The target is the bacterial quinol monooxygenase YgiN.

Target sequence: MVKVGLFVRLEARPGKEADVEAFLRDGLAVVQQELATITWYAIKLGPSTYGIFDTFADDAGRQAHLTGRVAAALMGRADELLSQVPVIEKIDILAAK

Starting nanobody, numbered sequentially along its chain: EVQLLESGGGEVQPGGSLRLSCAASGFTLSDYLMSWYRQAPGKQREWVSTITRDGWTSYAESVKGRFTISRDNAKNTLYLQMSSLRAEDTAVYYCAKFVFIPLSDNVLILKRAYWGQGTLVTVKP

The two are predicted to dock like this:
């Protein structure tokens, strides 16, 4: 069962909103290859604000994700797409369905 | 102590090939996200390619199909095989190691922490 997660906030540069959305949609295919990532949601929080919420069985799976394919793709495009550095929050999952 | 040393640059004709190397010391290269970046004169540094811990690779659109990132874990060395080189590929090439910088126990910021000195690639007109 999921025990831990990550919440990542992504603030798009003005005019890059559609590119951030495309990047996030493309991320699904990439994350499907990560067996330790149990759930993964790309989310829109506002007109220029996006995020990723994902969950893992333990810290080992979370650490693998932080050095994984989606993280690598984000690092390569962050300067182009985002007005702020990504802020990554480690979370404990209190309950899940 | 973390050190990265790029080599393999030089002058090449359009359409030519080069292989860049990045010798790493002070850490096990295969445990981290490793990248190549480049900086042309008068331009900002731009991302070229990344290899993940499990060996998955990604590329900037401008180099896809022409460049290949790889590593040799026994030699602790990262490579960039460049082919079909063009004048716009002229730049100083850097390898980079990424780290997460903790702001607190639960909050991280993603940063590039370490760079090599770079190796110059010049593609003649």

All structures and outcomes described here are computed predictions, plausible but not confirmed by measurement.

## Step 1: D54Y

In CDR2 of the starting binder, D54 formed a salt bridge with target R69. Relative to this first parent, D54Y weakened the predicted association with the target. The variant could not be placed reliably, so its contacts were unknown, but a neutral tyrosine probably could not replace the attraction between opposite charges. D54 was kept.

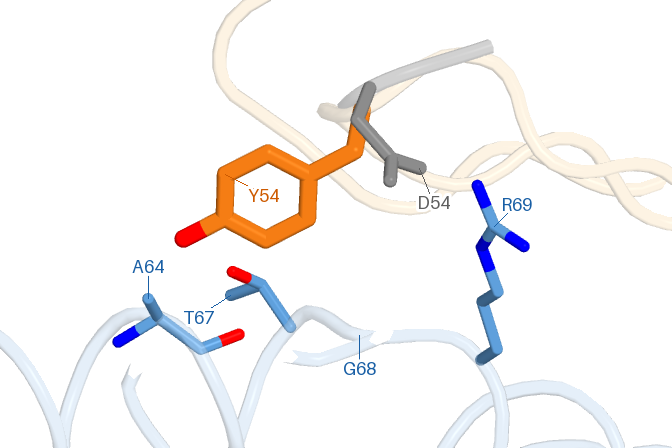
D54Y laid onto the parent's pose near target A64, T67, G68 and R69, with the old side chain gray, the new one orange and target residues blue. The close-ups each come from a single predicted structure, whose polar contacts are dashed; the discussion ignores those that don't recur across predictions.

## Step 2: D54R and F98V

This step changed both D54, the partner of target R69, and F98 in CDR3, which lay against target M75. Predicted binding of the double variant was far weaker than that of the parent, and no dependable pose emerged. An arginine could repel R69, and valine might be too short to reach M75, but the cost could not be divided between them.

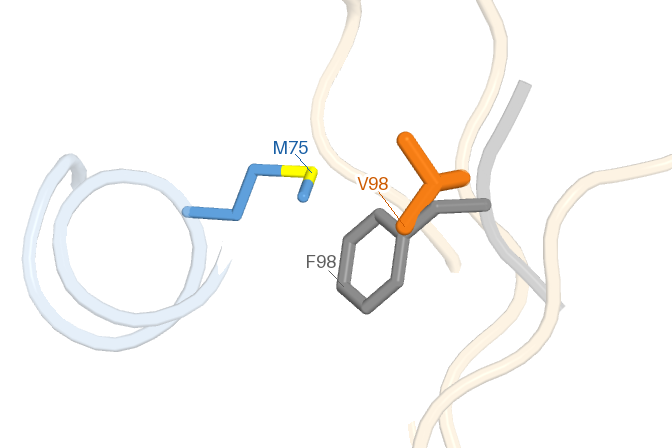
The F98V mutation beside target M75.

## Step 3: V107R

V107 in CDR3 only grazed target strand residues I88 and E89 and the adjoining V87. The binder bearing V107R was predicted to stick to the target better than the parent. R107 rested against target V87, as did binder L103, while binder T52 lost contact with target G68. The longer side chain may have helped CDR3 settle around V87; no salt bridge to E89 appeared. This variant became the parent.

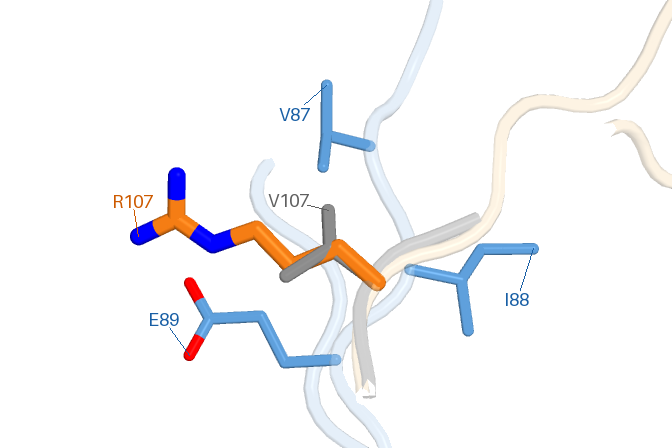
V107R alongside target V87, I88 and E89.

## Step 4: W56L

W56 in CDR2 lay against target V30 and R69, both in helices. The model suggested that W56L greatly hindered recognition of the target. It gave no trustworthy arrangement of the complex, so the explanation remained tentative: leucine is hydrophobic, but probably lacked the breadth to cover both residues. The mutation was dropped.

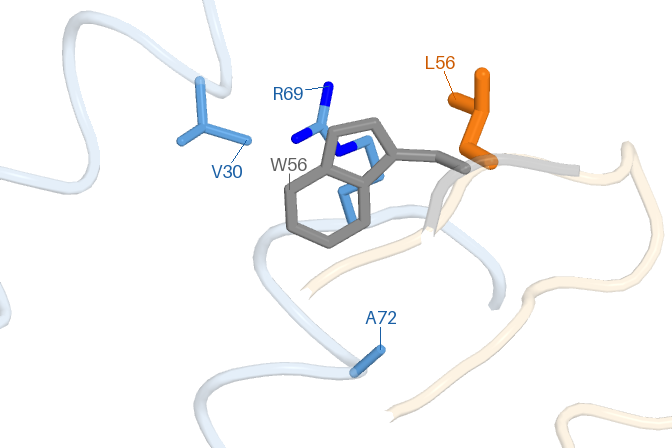
W56L with target V30, R69 and A72.

## Step 5: F100Q

In the parent, F100 in CDR3 touched target L66. The predicted consequence of F100Q was much stronger binding. Glutamine kept the L66 contact and added a hydrogen bond to target Q63. Elsewhere, binder T52 regained target G68, binder R53 formed a backbone-to-backbone hydrogen bond with target T67, and binder L110 reached target I88.

The site seemed to suit a flexible side chain with a polar tip, able to lie along a leucine while pairing with a nearby amide. Removing the bulky ring may also have let neighbouring residues sit closer. F100Q was carried forward with V107R.

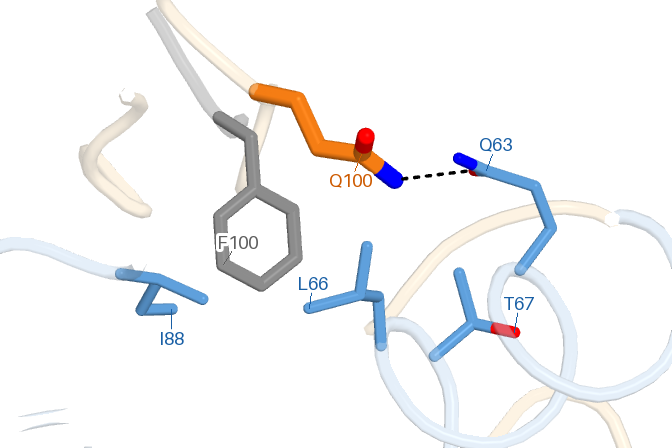
F100Q among target Q63, L66, T67 and I88.

## Step 6: W56F

Binder W56 still spanned target V30 and R69. Compared with the new parent, W56F sharply weakened the modelled association. Phenylalanine stayed against R69 but did not reach V30, which suggested that the position needed the size of tryptophan's double ring, and that aromatic character alone was not enough.

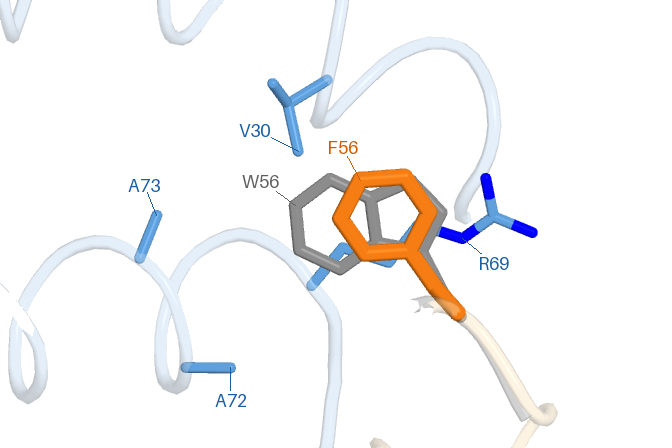
W56F near target V30, R69, A72 and A73.

## Step 7: R112F

R112 in CDR3 formed a salt bridge with target D79. For the R112F variant, computed binding was on par with that of the parent. F112 lay against target M75 instead, while binder L33, T50 and T52 lost their respective contacts with target A71, A72 and G68. New hydrophobic packing may have roughly offset the salt bridge and the other losses. The parent kept R112.

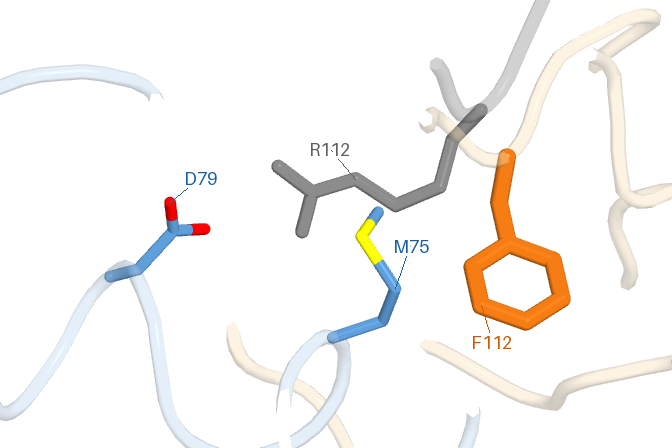
R112F with target M75 and D79.

## Step 8: W56L

Leucine again replaced W56, the binder's contact with target V30 and R69, this time with Q100 present. The resulting binder was expected to stick far less well than the parent. L56 touched only R69, and binder D54 lost its salt bridge to that arginine. Binder T52 gained target T67, but the backbone bond from binder R53 to T67 disappeared, as did the contact of binder L33 with target A71. Tryptophan may therefore have helped hold the surrounding CDR2 residues in place.

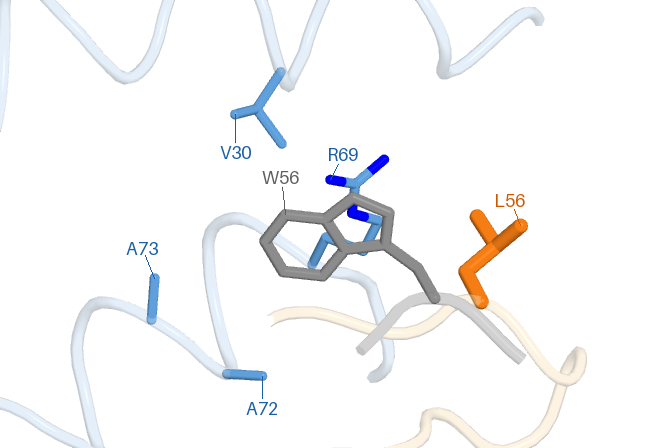
W56L beside target V30, R69, A72 and A73.

## Step 9: L110N

L110 in CDR3 bridged target M75, in a helix, and I88, in a strand. According to the model, L110N hindered recognition of the target. Asparagine retained only M75. Binder L33 shifted from target A71 to M75 and binder L108 gained target L66, while CDR2 lost its contact with target G68 and its backbone bond to T67. A polar amide was probably a poor match for the space between two hydrophobic side chains, and L110 stayed.

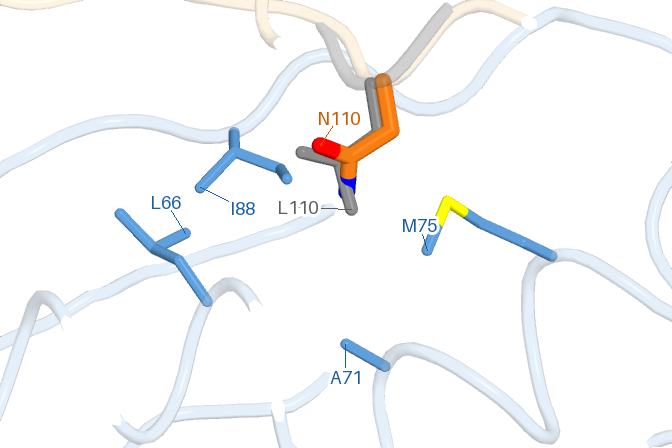
L110N among target L66, A71, M75 and I88.

## Step 10: L33I and R112W

L33 in CDR1 touched target T67, A71 and A72, and binder R112 paired with target D79. Together, L33I and R112W resulted in stronger predicted binding. I33 kept T67 and A72, while W112 gave up the salt bridge to lie against target M75 and hydrogen-bond to its backbone. Binder framework residue W47 gained target R77, and binder W56 gained target A73. Binder R53 exchanged its backbone-to-backbone bond with target T67 for another hydrogen bond to that residue, and binder T50 and T52 lost target A72 and G68, respectively.

Tryptophan has a ring NH to donate, which could explain why this pair helped when R112F had not. Neither mutation was tested alone, however, so the credit belonged to both together. The double variant became the parent.

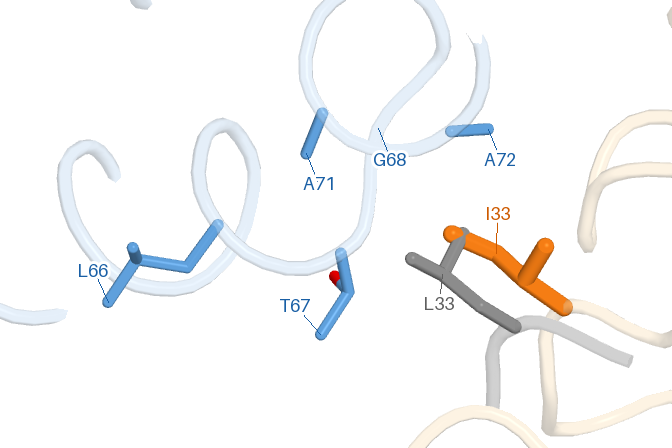
L33I with target L66, T67, G68, A71 and A72.

## Step 11: W56Y and L108I

Binder W56 now covered target V30, R69 and A73, while L108 in CDR3 touched target L66, I88 and K90 and paired its backbone with that of I88. Against the parent, W56Y with L108I greatly weakened the predicted association. I108 preserved all of leucine's contacts, but Y56 held only R69, and the binder's W47 and R53 lost their links to target R77 and T67. This pointed to tyrosine as the likelier cause, although a cost from L108I could not be excluded.

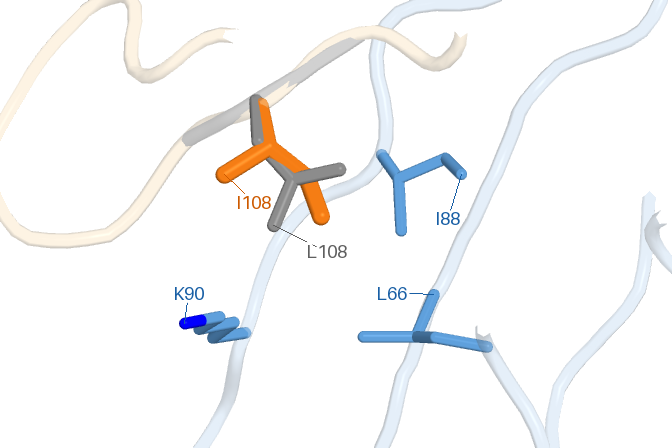
L108I against target L66, I88 and K90.

## Step 12: N106T and R107K

In CDR3, N106 made a backbone-to-backbone hydrogen bond with target K90, and R107 touched target V87. With N106T and R107K, modelled binding was about as strong as the parent's. T106 kept the hydrogen bond, plausibly because it did not involve the side chain. K107 touched target E89 as well as V87, with no evident net benefit. Neither mutation was adopted.

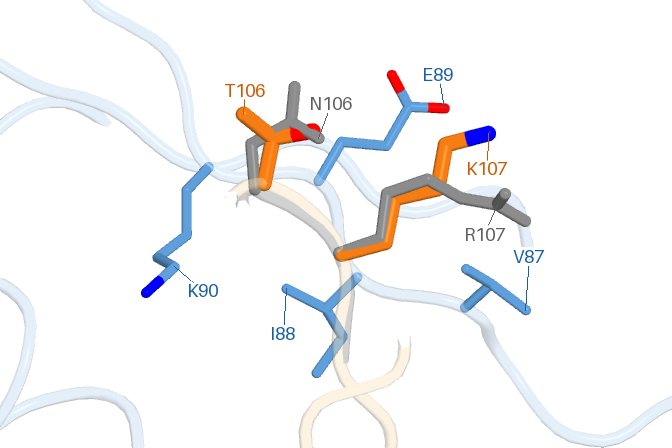
R107K and N106T along target V87, I88, E89 and K90.

## Step 13: R53S and D54Q

In CDR2, R53 hydrogen-bonded to target T67, and D54 paired with target R69. The binder carrying R53S and D54Q was predicted to hold the target far more weakly than the parent. Neither new residue kept a consistent contact. Binder W56 also lost target V30 and A73, and binder W47 lost target R77. Removing the negative charge may have loosened the whole loop, in line with the earlier D54 variants, but the share due to R53S was unknown.

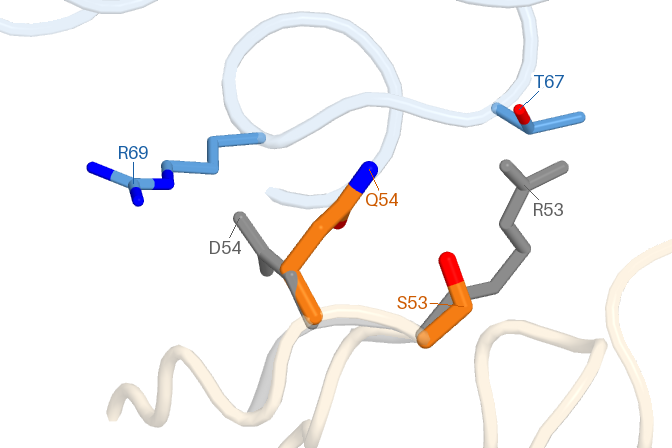
R53S and D54Q near target T67 and R69.

## Step 14: R107K

Here binder R107, which rested on target V87, was changed alone. The model indicated that R107K had little effect on recognition. Lysine again touched target V87 and E89. Its long hydrocarbon stem probably served much as arginine's did, and the parent was retained.

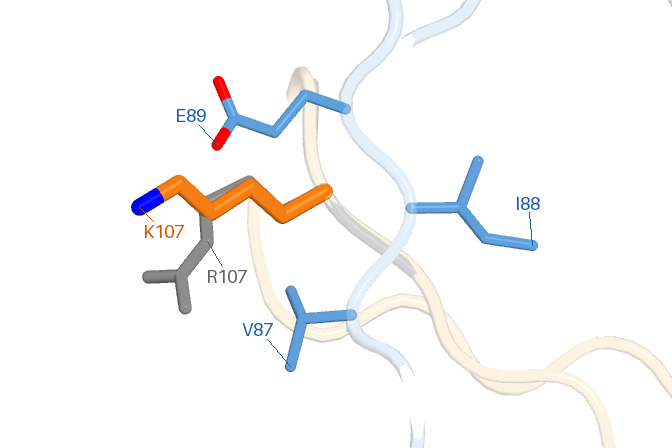
R107K beside target V87, I88 and E89.

## Step 15: W56F

Phenylalanine was tried again at binder position 56, where tryptophan now touched target A73 as well as V30 and R69. The computed consequence was weakened binding. F56 reached only R69, and binder W47 lost target R77. The penalty was milder than in step 6, for reasons the contacts did not reveal, but the smaller ring again seemed unable to cover the patch.

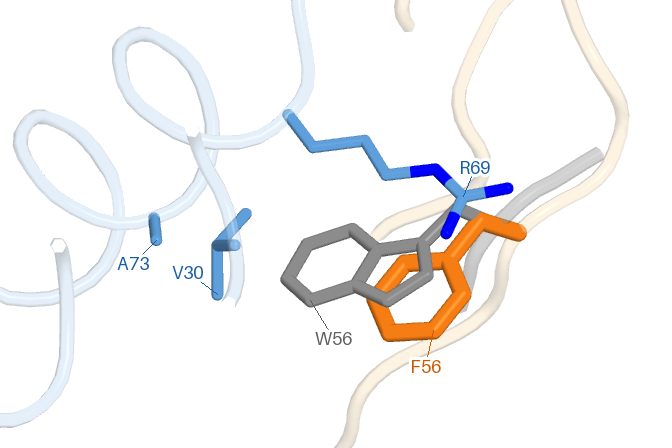
W56F with target V30, R69 and A73.

## Step 16: L108Y

Binder L108 sat among target L66, I88 and K90, with a backbone hydrogen bond to I88. Relative to the parent, L108Y weakened the predicted association. Tyrosine kept all of these except L66. Further away, the binder gained target A71 and G68 but lost R77 and V30, and binder R53 returned to a backbone-to-backbone bond with target T67. The larger ring may have fitted poorly beside L66 and shifted the binder.

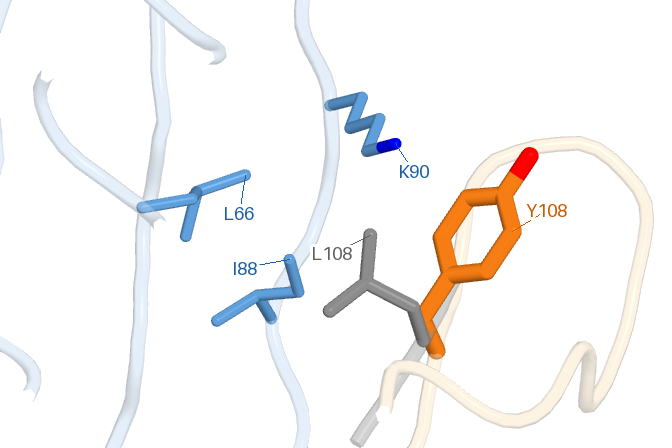
L108Y among target L66, I88 and K90.

## Step 17: F98W

Binder F98 rested on target A71 and M75. Predicted binding of the F98W variant was weaker than that of the parent. Tryptophan kept both contacts, added target A72 and hydrogen-bonded to the backbone of target L66, yet binder L108 lost its own contact with L66. Crowding was one possible cause, though the contacts alone did not explain the decline.

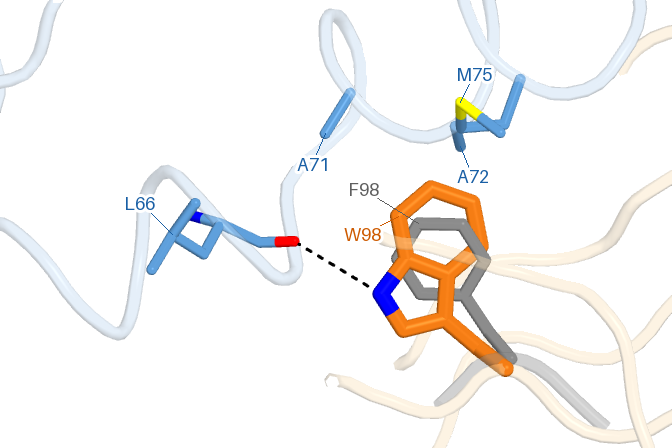
F98W near target L66, A71, A72 and M75.

## Step 18: R107E

This mutation reversed the charge of binder R107, which lay against target V87. The binder bearing R107E was expected to stick about as well as the parent. Glutamate kept the V87 contact despite sitting near the like charge of target E89, and binder W56 lost target V30. Since arginine, lysine and glutamate fared alike, reach probably mattered more here than charge. R107 was kept.

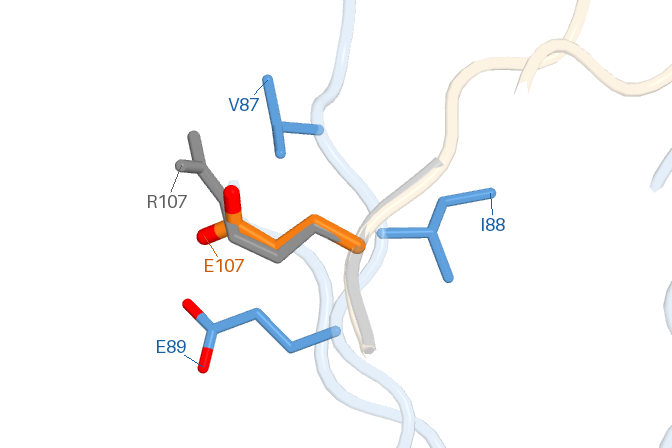
R107E alongside target V87, I88 and E89.

## The best design and what the target favors

The highest-ranked variant was that of step 10, carrying L33I, F100Q, V107R and R112W. It was predicted to bind far better than the starting design, and its interface was modelled with confidence.

Final sequence: EVQLLESGGGEVQPGGSLRLSCAASGFTLSDYIMSWYRQAPGKQREWVSTITRDGWTSYAESVKGRFTISRDNAKNTLYLQMSSLRAEDTAVYYCAKFVQIPLSDNRLILKWAYWGQGTLVTVKP

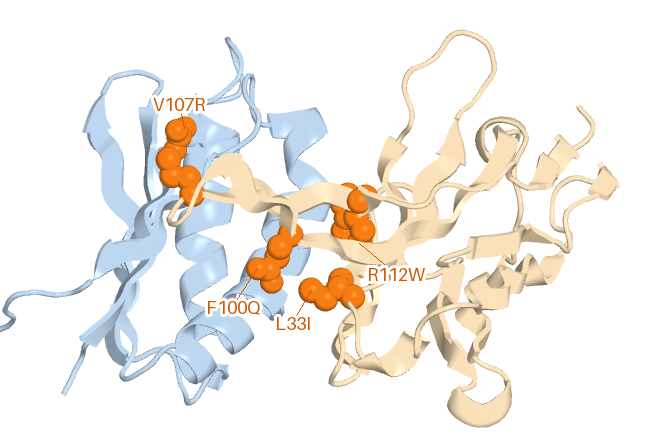
The whole final complex, with the target pale blue, the binder pale orange and side chains that differ from the start as orange spheres.

In CDR2, the predictions favor an aspartate at 54 to pair with target R69 and a tryptophan at 56 to cover target V30, R69 and A73, with binder R53 bonding to target T67 beside them. Every variant that replaced D54 or W56 fared worse.

In CDR3, they favor hydrophobic side chains of fitting size: F98 against target A71 and M75, L108 against target L66 and I88, and L110 between target M75 and I88. The backbones of binder residues 106 and 108 pair with the target strand at K90 and I88, while position 107 appears to want a long side chain, of either charge, that reaches target V87. Glutamine is preferred to phenylalanine at 100 and gave the clearest predicted gain, although its hydrogen bond to target Q63 was absent from the final model. Binder I33 and W112, against target T67, A72 and M75, are supported only as a pair.

The predictions argue against removing the negative charge at binder position 54, shrinking the side chain at 56, placing larger aromatic residues at 98 or 108, and putting a polar residue such as asparagine at 110.